Scientist: The target is a DUF600 domain-containing protein from Pseudomonadota: MIDDLYNKIGQILVVSCPDDAVKIVTGIQIAKEDDAVSYYFNYFDNKNNKKEFKPVSKARDDIFYTMLELKKYFIDNNLTNGKPIWAGCIVEIDIKNSKINFEFKYERFIPLFEGDDLKD

The starting minibinder is: RKLKKKSRKEIKEVASKAYEYLSENDRKKLNLLLNLKFEFTRKGGDDDEDDDYEDMLYLVEQVIYFLEKVAKRSKYGDEIEEVIEEIEEEFFEN

Modelled complex:
């Protein structure tokens, strides 16, 4: 089910985040050819300091494969309402309030190389 | 090893035994693992009666992995390890 794909991403992020995290904000961007992923992993502590973290390699691979399944599900079920498929998403987990949100991004939002201005 | 036929309710019951040994923040993380909720989840037409074996396996393994990480940094590491052992015995066949 599609809910299980969202749950899996959330589970990986919650398990992977540092012990002092109270909020997670991560971006996940799938390459056009579906052969690569770009991401960032940020968290906030209880004093609202923004910090980076790095999930282990298996967790990052699991995120990638799960996002590919989600993308296939959107395409196969016409969930883009006639628009091109999204490039990725921003996942926000509010651990304090037990909330998770996915914001799908239809344009690239993570630079692929130094100097990438995210334009065409 | 093989996962026994178990429900999400059963993993919640066993894993909750760890709560008294967890910090408040770690309790919230465990609650998220066990009870993830989407802001845009709809009512769903099809019921979800049979949990996929792979989805249950992934959940149980993530819960164990999380508790193992906490046990390594907790003064209640031995107590948390006992809960992990109970999960392994209840959920996996020998």
């Amino acid at each position: 089910m599609i809910d299980d794909l969202y749950n899996k991403i959330g589970q990986i992020l919650v398990v992977s985040c540092p012990d002092d995290a109270v909020k997670i904000v991560t971006g996940i961007q799938i390459a056009k050819e579906d052969d690569a992923v770009s991401y960032y992993f940020n968290y906030f502590d209880n004093k609202n300091n923004k910090k980076e973290f790095k999930p282990v390699s298996k967790a990052r691979d699991d995120i990638f494969y799960t996002m590919l399944e989600l993308k296939k599900y959107f395409i196969d079920n016409n969930l883009t309402n006639g628009k091109p498929i999204w490039a990725g998403c921003i996942v926000e987990i509010d651990i304090k309030n037990s909330k998770i949100n996915f914001e799908f991004k239809y344009e690239r939002f993570i630079p692929l190389f130094e100097g990438d201005d995210l334009k065409d | 090893r093989k996962l026994k036929k178990k429900s999400r309710k059963e993993i919640k019951e066993v894993a909750s035994k760890a709560y008294e040994y967890l910090s408040e923040n770690d309790r919230k993380k465990l609650n998220l693992l066990l009870n993830l909720k989407f802001e845009f989840t709809r009512k769903g037409g099809d019921d979800d009666e049979d949990d996929d074996y792979e989805d249950m396996l992934y959940l149980v393994e993530q819960v164990i992995y999380f508790l193992e990480k906490v046990a390594k940094r907790s003064k209640y590491g031995d107590e948390i390890e006992e809960v992990i052992e109970e999960i392994e015995e209840e959920f996996f066949e020998n």

Colleague: All structures and binding effects here are computed rather than measured.

Scientist: The first trial combines K37M and T41H. What happens?

Colleague: The binder's Lys37 and Thr41 only graze target Ile100 and Asp3, respectively. The pair is predicted to be strongly deleterious. No reliable bound structure emerges, and such light contacts do little to explain why.

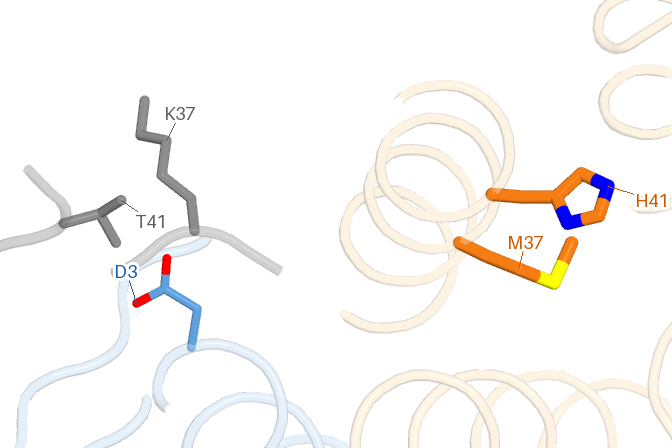
K37M and T41H near target Asp3, overlaid on the parent's pose, with old side chains gray, new ones orange and target residues blue. These views use one predicted model apiece and draw its polar contacts as dashes; a bond that most other predictions lack is treated as absent in the text.

Scientist: What about N25D with E39Y?

Colleague: Binder Asn25 hydrogen-bonds to the target backbone at Asp19 and Ala21, while Glu39 forms a salt bridge with target Lys99. These substitutions are expected to hurt, and the binding mode becomes uncertain. Aspartate cannot donate asparagine's hydrogen bonds and tyrosine cannot form the salt bridge, so either could be responsible.

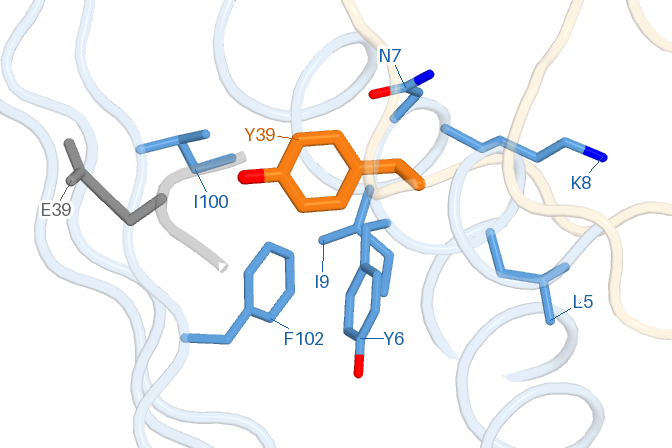
E39Y overlaid on the parent's pose, near target Tyr6, Asn7, Ile100 and Phe102.

Scientist: And F40Y with Y58K?

Colleague: Binder Phe40 has no consistent contact here. Tyr58 lies against target Lys8, Ile12 and Asp62, hydrogen-bonding to that aspartate. The combination is predicted to be deleterious. There is no dependable pose to inspect, but losing the broad aromatic surface at position 58 is a plausible cause.

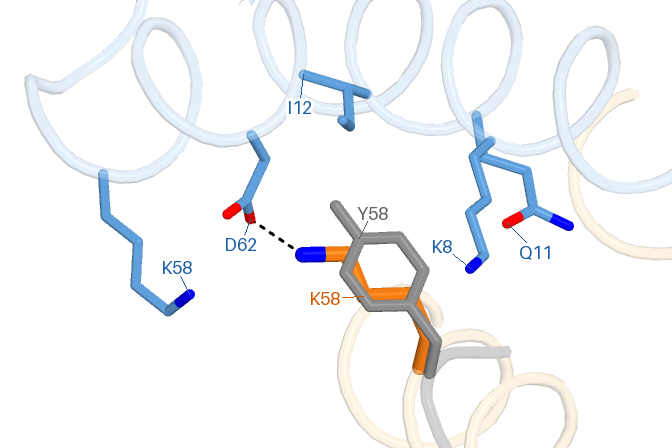
Y58K among the target's Lys8, Gln11, Ile12, Lys58 and Asp62.

Scientist: What does D55N do alone?

Colleague: Asp55, in the binder's fourth helix, rests against target Asp4, putting two negative charges together. The substitution is predicted to be beneficial and enters the parent sequence. Asn55 keeps the contact and adds a hydrogen bond to Asp4. A neutral amide of similar size probably relieves the repulsion without disturbing the fit.

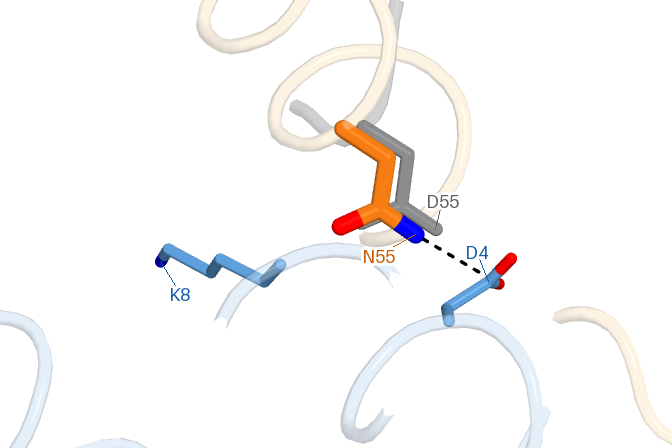
D55N beside target Asp4 and Lys8.

Scientist: How do D47R and Y58D fare on that parent?

Colleague: Asp47 sits in a binder loop without a regular partner, while Tyr58 covers target Lys8, Ile12 and Asp62. Together the changes are expected to hurt. Arg47 gains a salt bridge to target Asp4, but Asp58 merely brushes target Lys8 and Gln11. The new charge pair apparently cannot make up for the missing ring.

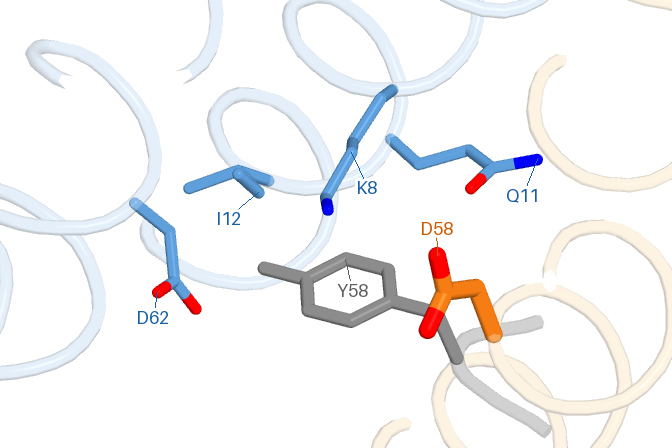
Y58D with target Lys8, Gln11, Ile12 and Asp62.

Scientist: What about K29L and L32M, in the binder's second helix?

Colleague: Both original residues touch target Val14 and Ile95. Lys29 also hydrogen-bonds to the target backbone at Pro18 and Asp19, and Leu32 reaches target Ser98. The prediction is strongly deleterious, with no trustworthy complex. Leucine cannot replace lysine's hydrogen bonds, which may matter, though methionine could also fit poorly.

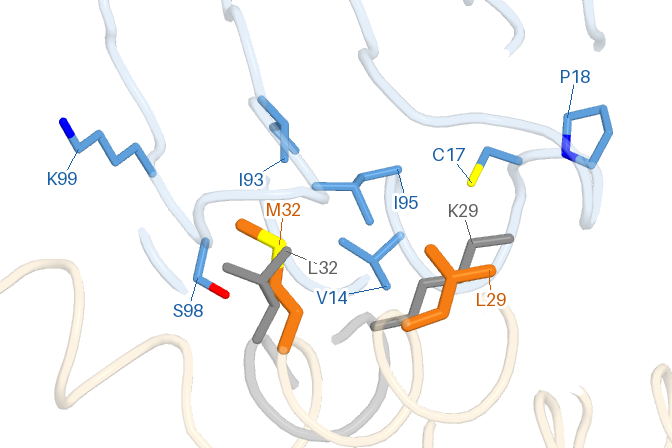
K29L and L32M near target Val14, Cys17, Pro18, Ile95 and Ser98.

Scientist: Next is F40V with D47G.

Colleague: In the current parent, Phe40 leans on target Tyr6, and Asp47 has no lasting contact. This trial is predicted to be deleterious. Val40 only skims target Ile100, and Gly47 has no partner. Binder Leu36 also loses its backbone hydrogen bond to target Asn7, and Phe38 its contact with target Ile100, suggesting that the segment shifts.

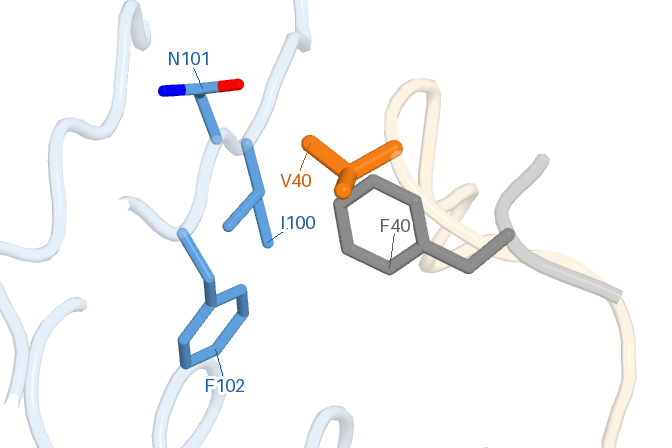
F40V near target Ile100, Asn101 and Phe102, with the parent overlaid on the variant's pose.

Scientist: What does L36A change?

Colleague: Besides that backbone bond, this binder loop residue nestles against target Asn7, Gly10, Gln11 and Ile100. Alanine is expected to hurt. It keeps no stable contact, although binder Phe38 now meets target Asn7. The leucine side chain probably both fills space and holds the loop where its backbone can bond.

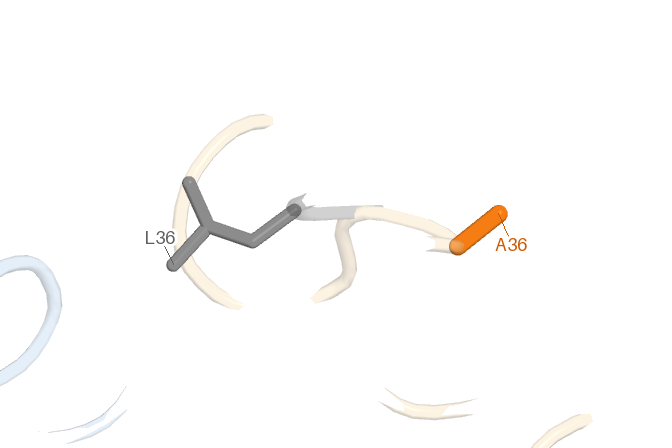
L36A, with the parent overlaid on the variant's pose.

Scientist: And F66Y together with K69R?

Colleague: Binder Phe66 lightly touches target Val15, whose backbone accepts a hydrogen bond from binder Lys69. The pair is expected to hurt badly, leaving no credible pose. An added hydroxyl or a bulkier charged group may be hard to accommodate, but the contacts do not settle it.

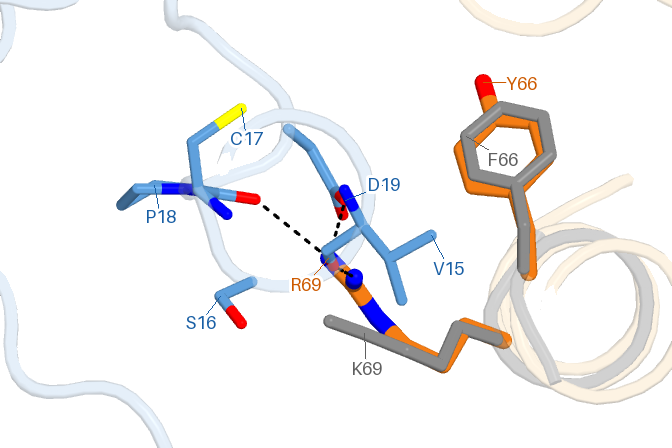
F66Y and K69R beside the target stretch from Val15 to Asp19.

Scientist: What happens with F40E and Y65E?

Colleague: Binder Phe40 contacts target Tyr6, and Tyr65 contacts target Val15. The result is predicted to be beneficial, so both join the parent sequence. Glu65 still rests on Val15, while Glu40 sits near the like charge of target Asp3, and binder Phe38 loses contact with target Ile100. These contacts do not explain the gain, and neither substitution can take sole credit.

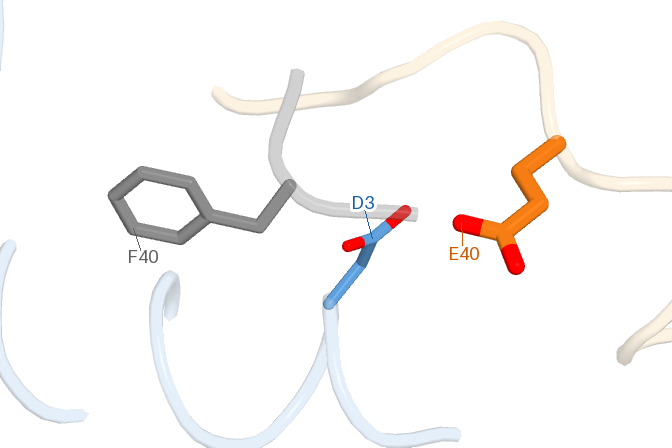
F40E near target Asp3, with the parent overlaid on the variant's pose.

Scientist: How about N25G with D47N?

Colleague: Binder Asn25 now hydrogen-bonds to the backbone of target Ala21, and Asp47 remains unengaged. A strongly deleterious effect is predicted, and the binder's placement is uncertain. Glycine removes the bonding side chain and may loosen the second helix, making it the likelier cause.

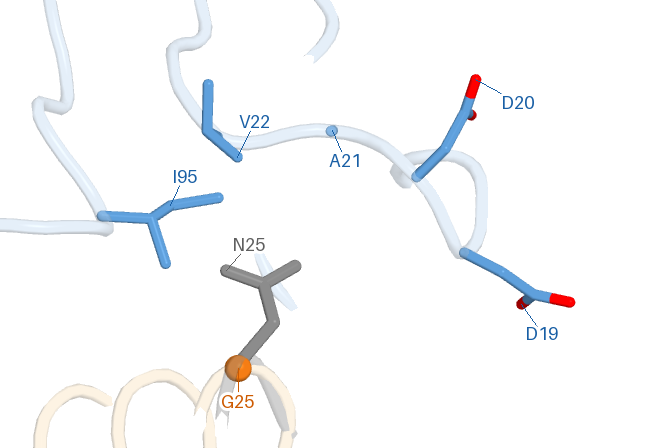
N25G overlaid on the parent's pose, near target Asp19, Ala21, Val22 and Ile95.

Scientist: And E20D with L36P?

Colleague: Glu20, in the binder's first helix, has no steady partner on the target. Leu36 touches target Asn7, Gly10 and Ile100, with its backbone bonded to Asn7. This pair is expected to hurt severely, and no reliable complex results. Proline restricts the backbone and lacks an amide hydrogen, so it may distort the loop, while aspartate could weaken the helix.

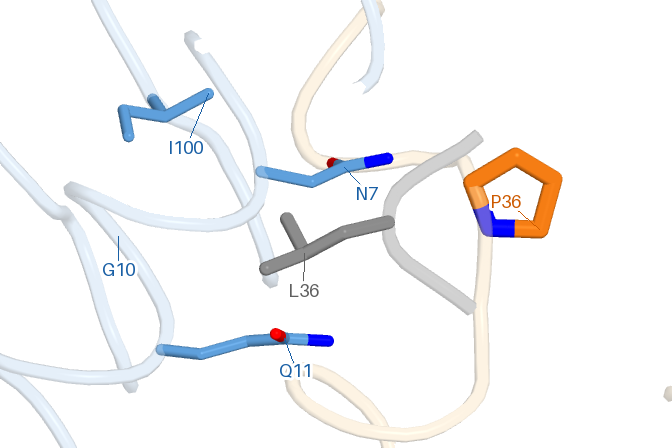
L36P with target Asn7, Gly10, Gln11 and Ile100.

Scientist: What do L33M and E40K do?

Colleague: Binder Leu33 sits against target Gln11, Val14 and Val15, and Glu40 is close to target Asp3. The trial is predicted to be neutral, so the parent sequence stays. Met33 keeps both valines but loses Gln11, and Lys40 just grazes Asp3. Poorer packing might offset the relief of repulsion.

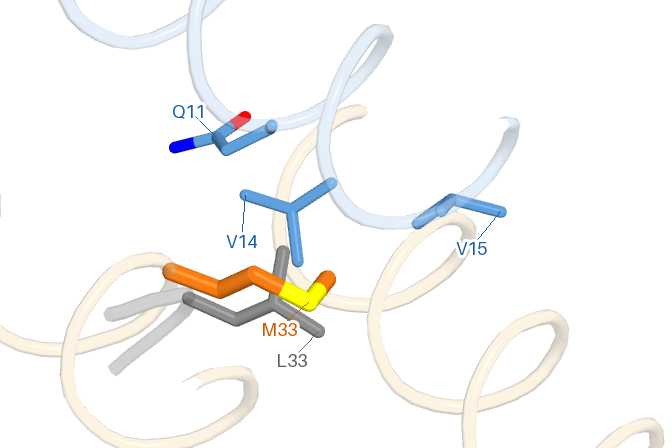
L33M against target Gln11, Val14 and Val15.

Scientist: What about L36V with K69R?

Colleague: Binder Leu36 spans target Asn7, Gly10 and Ile100, and Lys69 bonds to the backbone of target Val15. The predicted effect is deleterious. Arg69 keeps its bond, and Val36 keeps the backbone bond and contact with Asn7 but no longer reaches the other two. Binder Glu39 also approaches the like-charged target Asp3. Valine may be too short, though arginine could contribute.

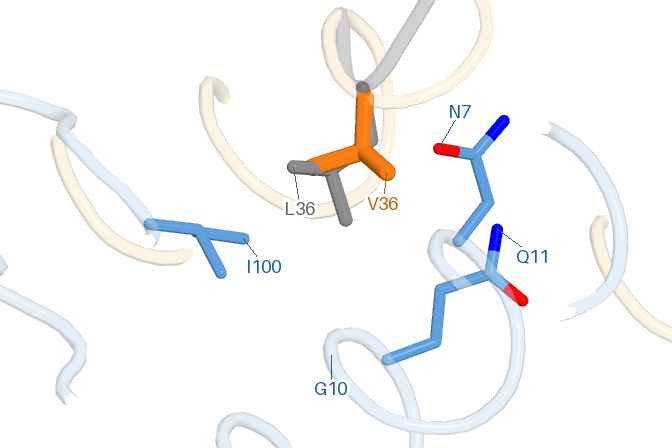
L36V with target Asn7, Gly10, Gln11 and Ile100.

Scientist: How does K37L fare with E40K?

Colleague: Binder Lys37 brushes target Asn7, while Glu40 faces target Asp3. The pair is expected to help, and both are carried into the parent sequence. Leu37 settles against target Lys99 and Ile100, Lys40 has no persistent contact, and binder Lys29 picks up target Cys17. Added nonpolar packing and reduced repulsion may both contribute.

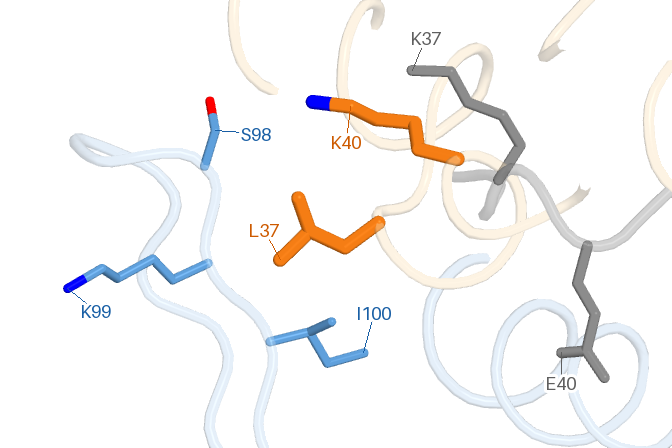
K37L and E40K with target Ser98, Lys99 and Ile100, the parent overlaid on the variant's pose.

Scientist: Next is L33H with F66I.

Colleague: Binder Leu33 covers target Gln11, Val14 and Val15, and Phe66 just reaches Val15. These substitutions are predicted to be strongly deleterious, with no well-defined pose. Polar histidine probably suits the two valines poorly, and isoleucine might disturb the binder's own packing.

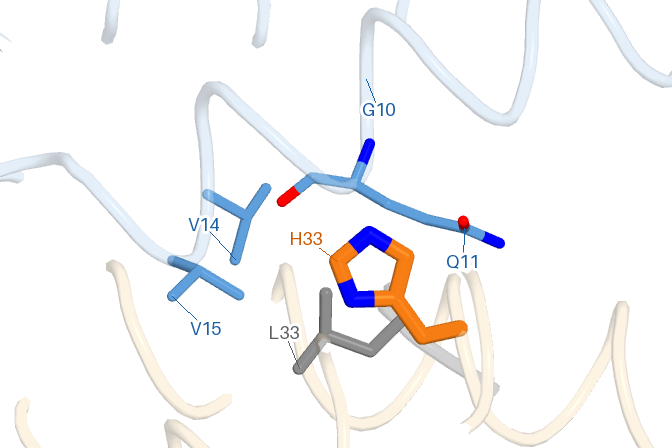
L33H overlaid on the parent's pose, near target Gly10, Gln11, Val14 and Val15.

Scientist: And N25F with F38H?

Colleague: Binder Asn25 bonds to the backbone of target Ala21, while Phe38 fits against target Asp3, Tyr6, Ile100 and Phe102. The combination is expected to hurt greatly. Phe25 touches target Ala21, Val22 and Ile95 without the bond, His38 trades its packing for a hydrogen bond to target Asn7, and Lys29 loses target Cys17. Leaving the aromatic patch may be costly, though that change is not isolated.

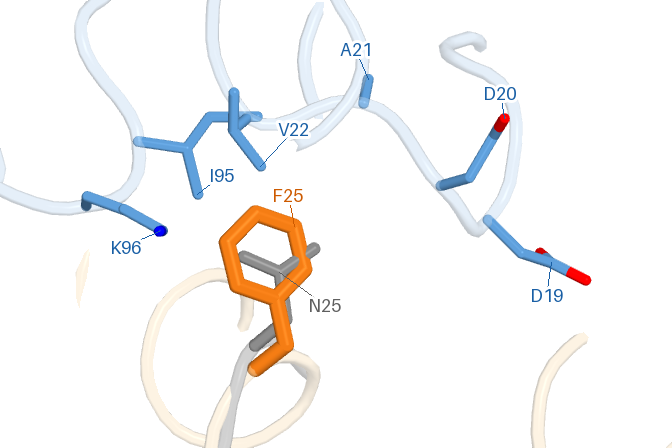
N25F near target Asp19, Ala21, Val22, Ile95 and Lys96.

Scientist: What does K40E do alone?

Colleague: Binder Lys40 has no regular target partner. Glutamate is predicted to be strongly deleterious, and the pose becomes unreliable. Repulsion near target Asp3 and Asp4 is plausible, but an earlier parent tolerates Glu40. That parent has Lys37, which may balance the charge. Leu37 therefore appears to need the accompanying change at position 40.

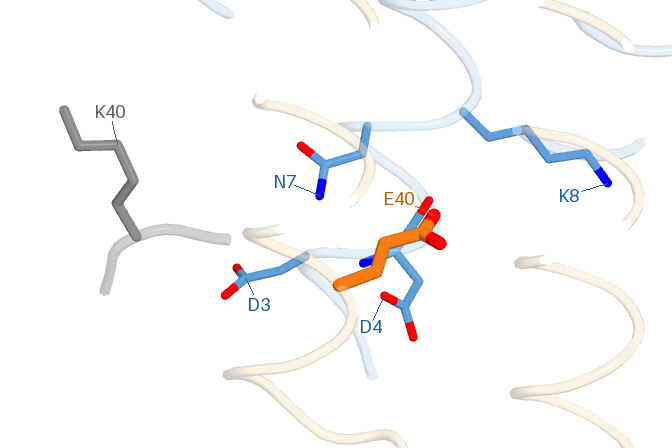
K40E overlaid on the parent's pose, near target Asp3, Asp4, Asn7 and Lys8.

Scientist: Which design is best overall?

Colleague: It carries K37L, F40K, D55N and Y65E relative to the start, and is predicted to bind far better, with a confidently modelled interface: RKLKKKSRKEIKEVASKAYEYLSENDRKKLNLLLNLLFEKTRKGGDDDEDDDYENMLYLVEQVIEFLEKVAKRSKYGDEIEEVIEEIEEEFFEN

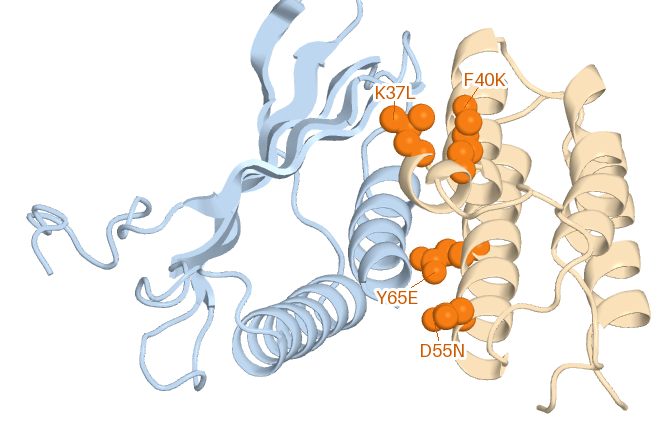
The final complex, with the target pale blue, the binder pale orange and side chains that differ from the start as orange spheres.

Scientist: So what does this target want from a binder?

Colleague: The predictions favor nonpolar side chains along the target's helix and neighboring strand. Binder Leu32 and Leu33 meet around target Val14, Leu36 lies over target Asn7 and Gln11, Leu37 reaches target Lys99 and Ile100, and Phe38 joins target Tyr6 and Phe102. Binder Tyr58 offers a ring to target Lys8 and Ile12 and a hydrogen bond to target Asp62.

They also favor keeping hydrogen-bond donors at binder positions 25, 29 and 69, which engage exposed target backbone. Near the acidic target Asp3 and Asp4, they prefer a neutral amide at binder position 55 and, alongside Leu37, lysine over glutamate at 40.

They argue against unbalanced negative charge there, shortening Leu36, replacing Tyr58 with a charged residue, or putting histidine on the nonpolar patches. The evidence is clearest at binder positions 36, 40 and 55, where single substitutions isolate the effect. The rest is inferred from paired changes and modelled contacts.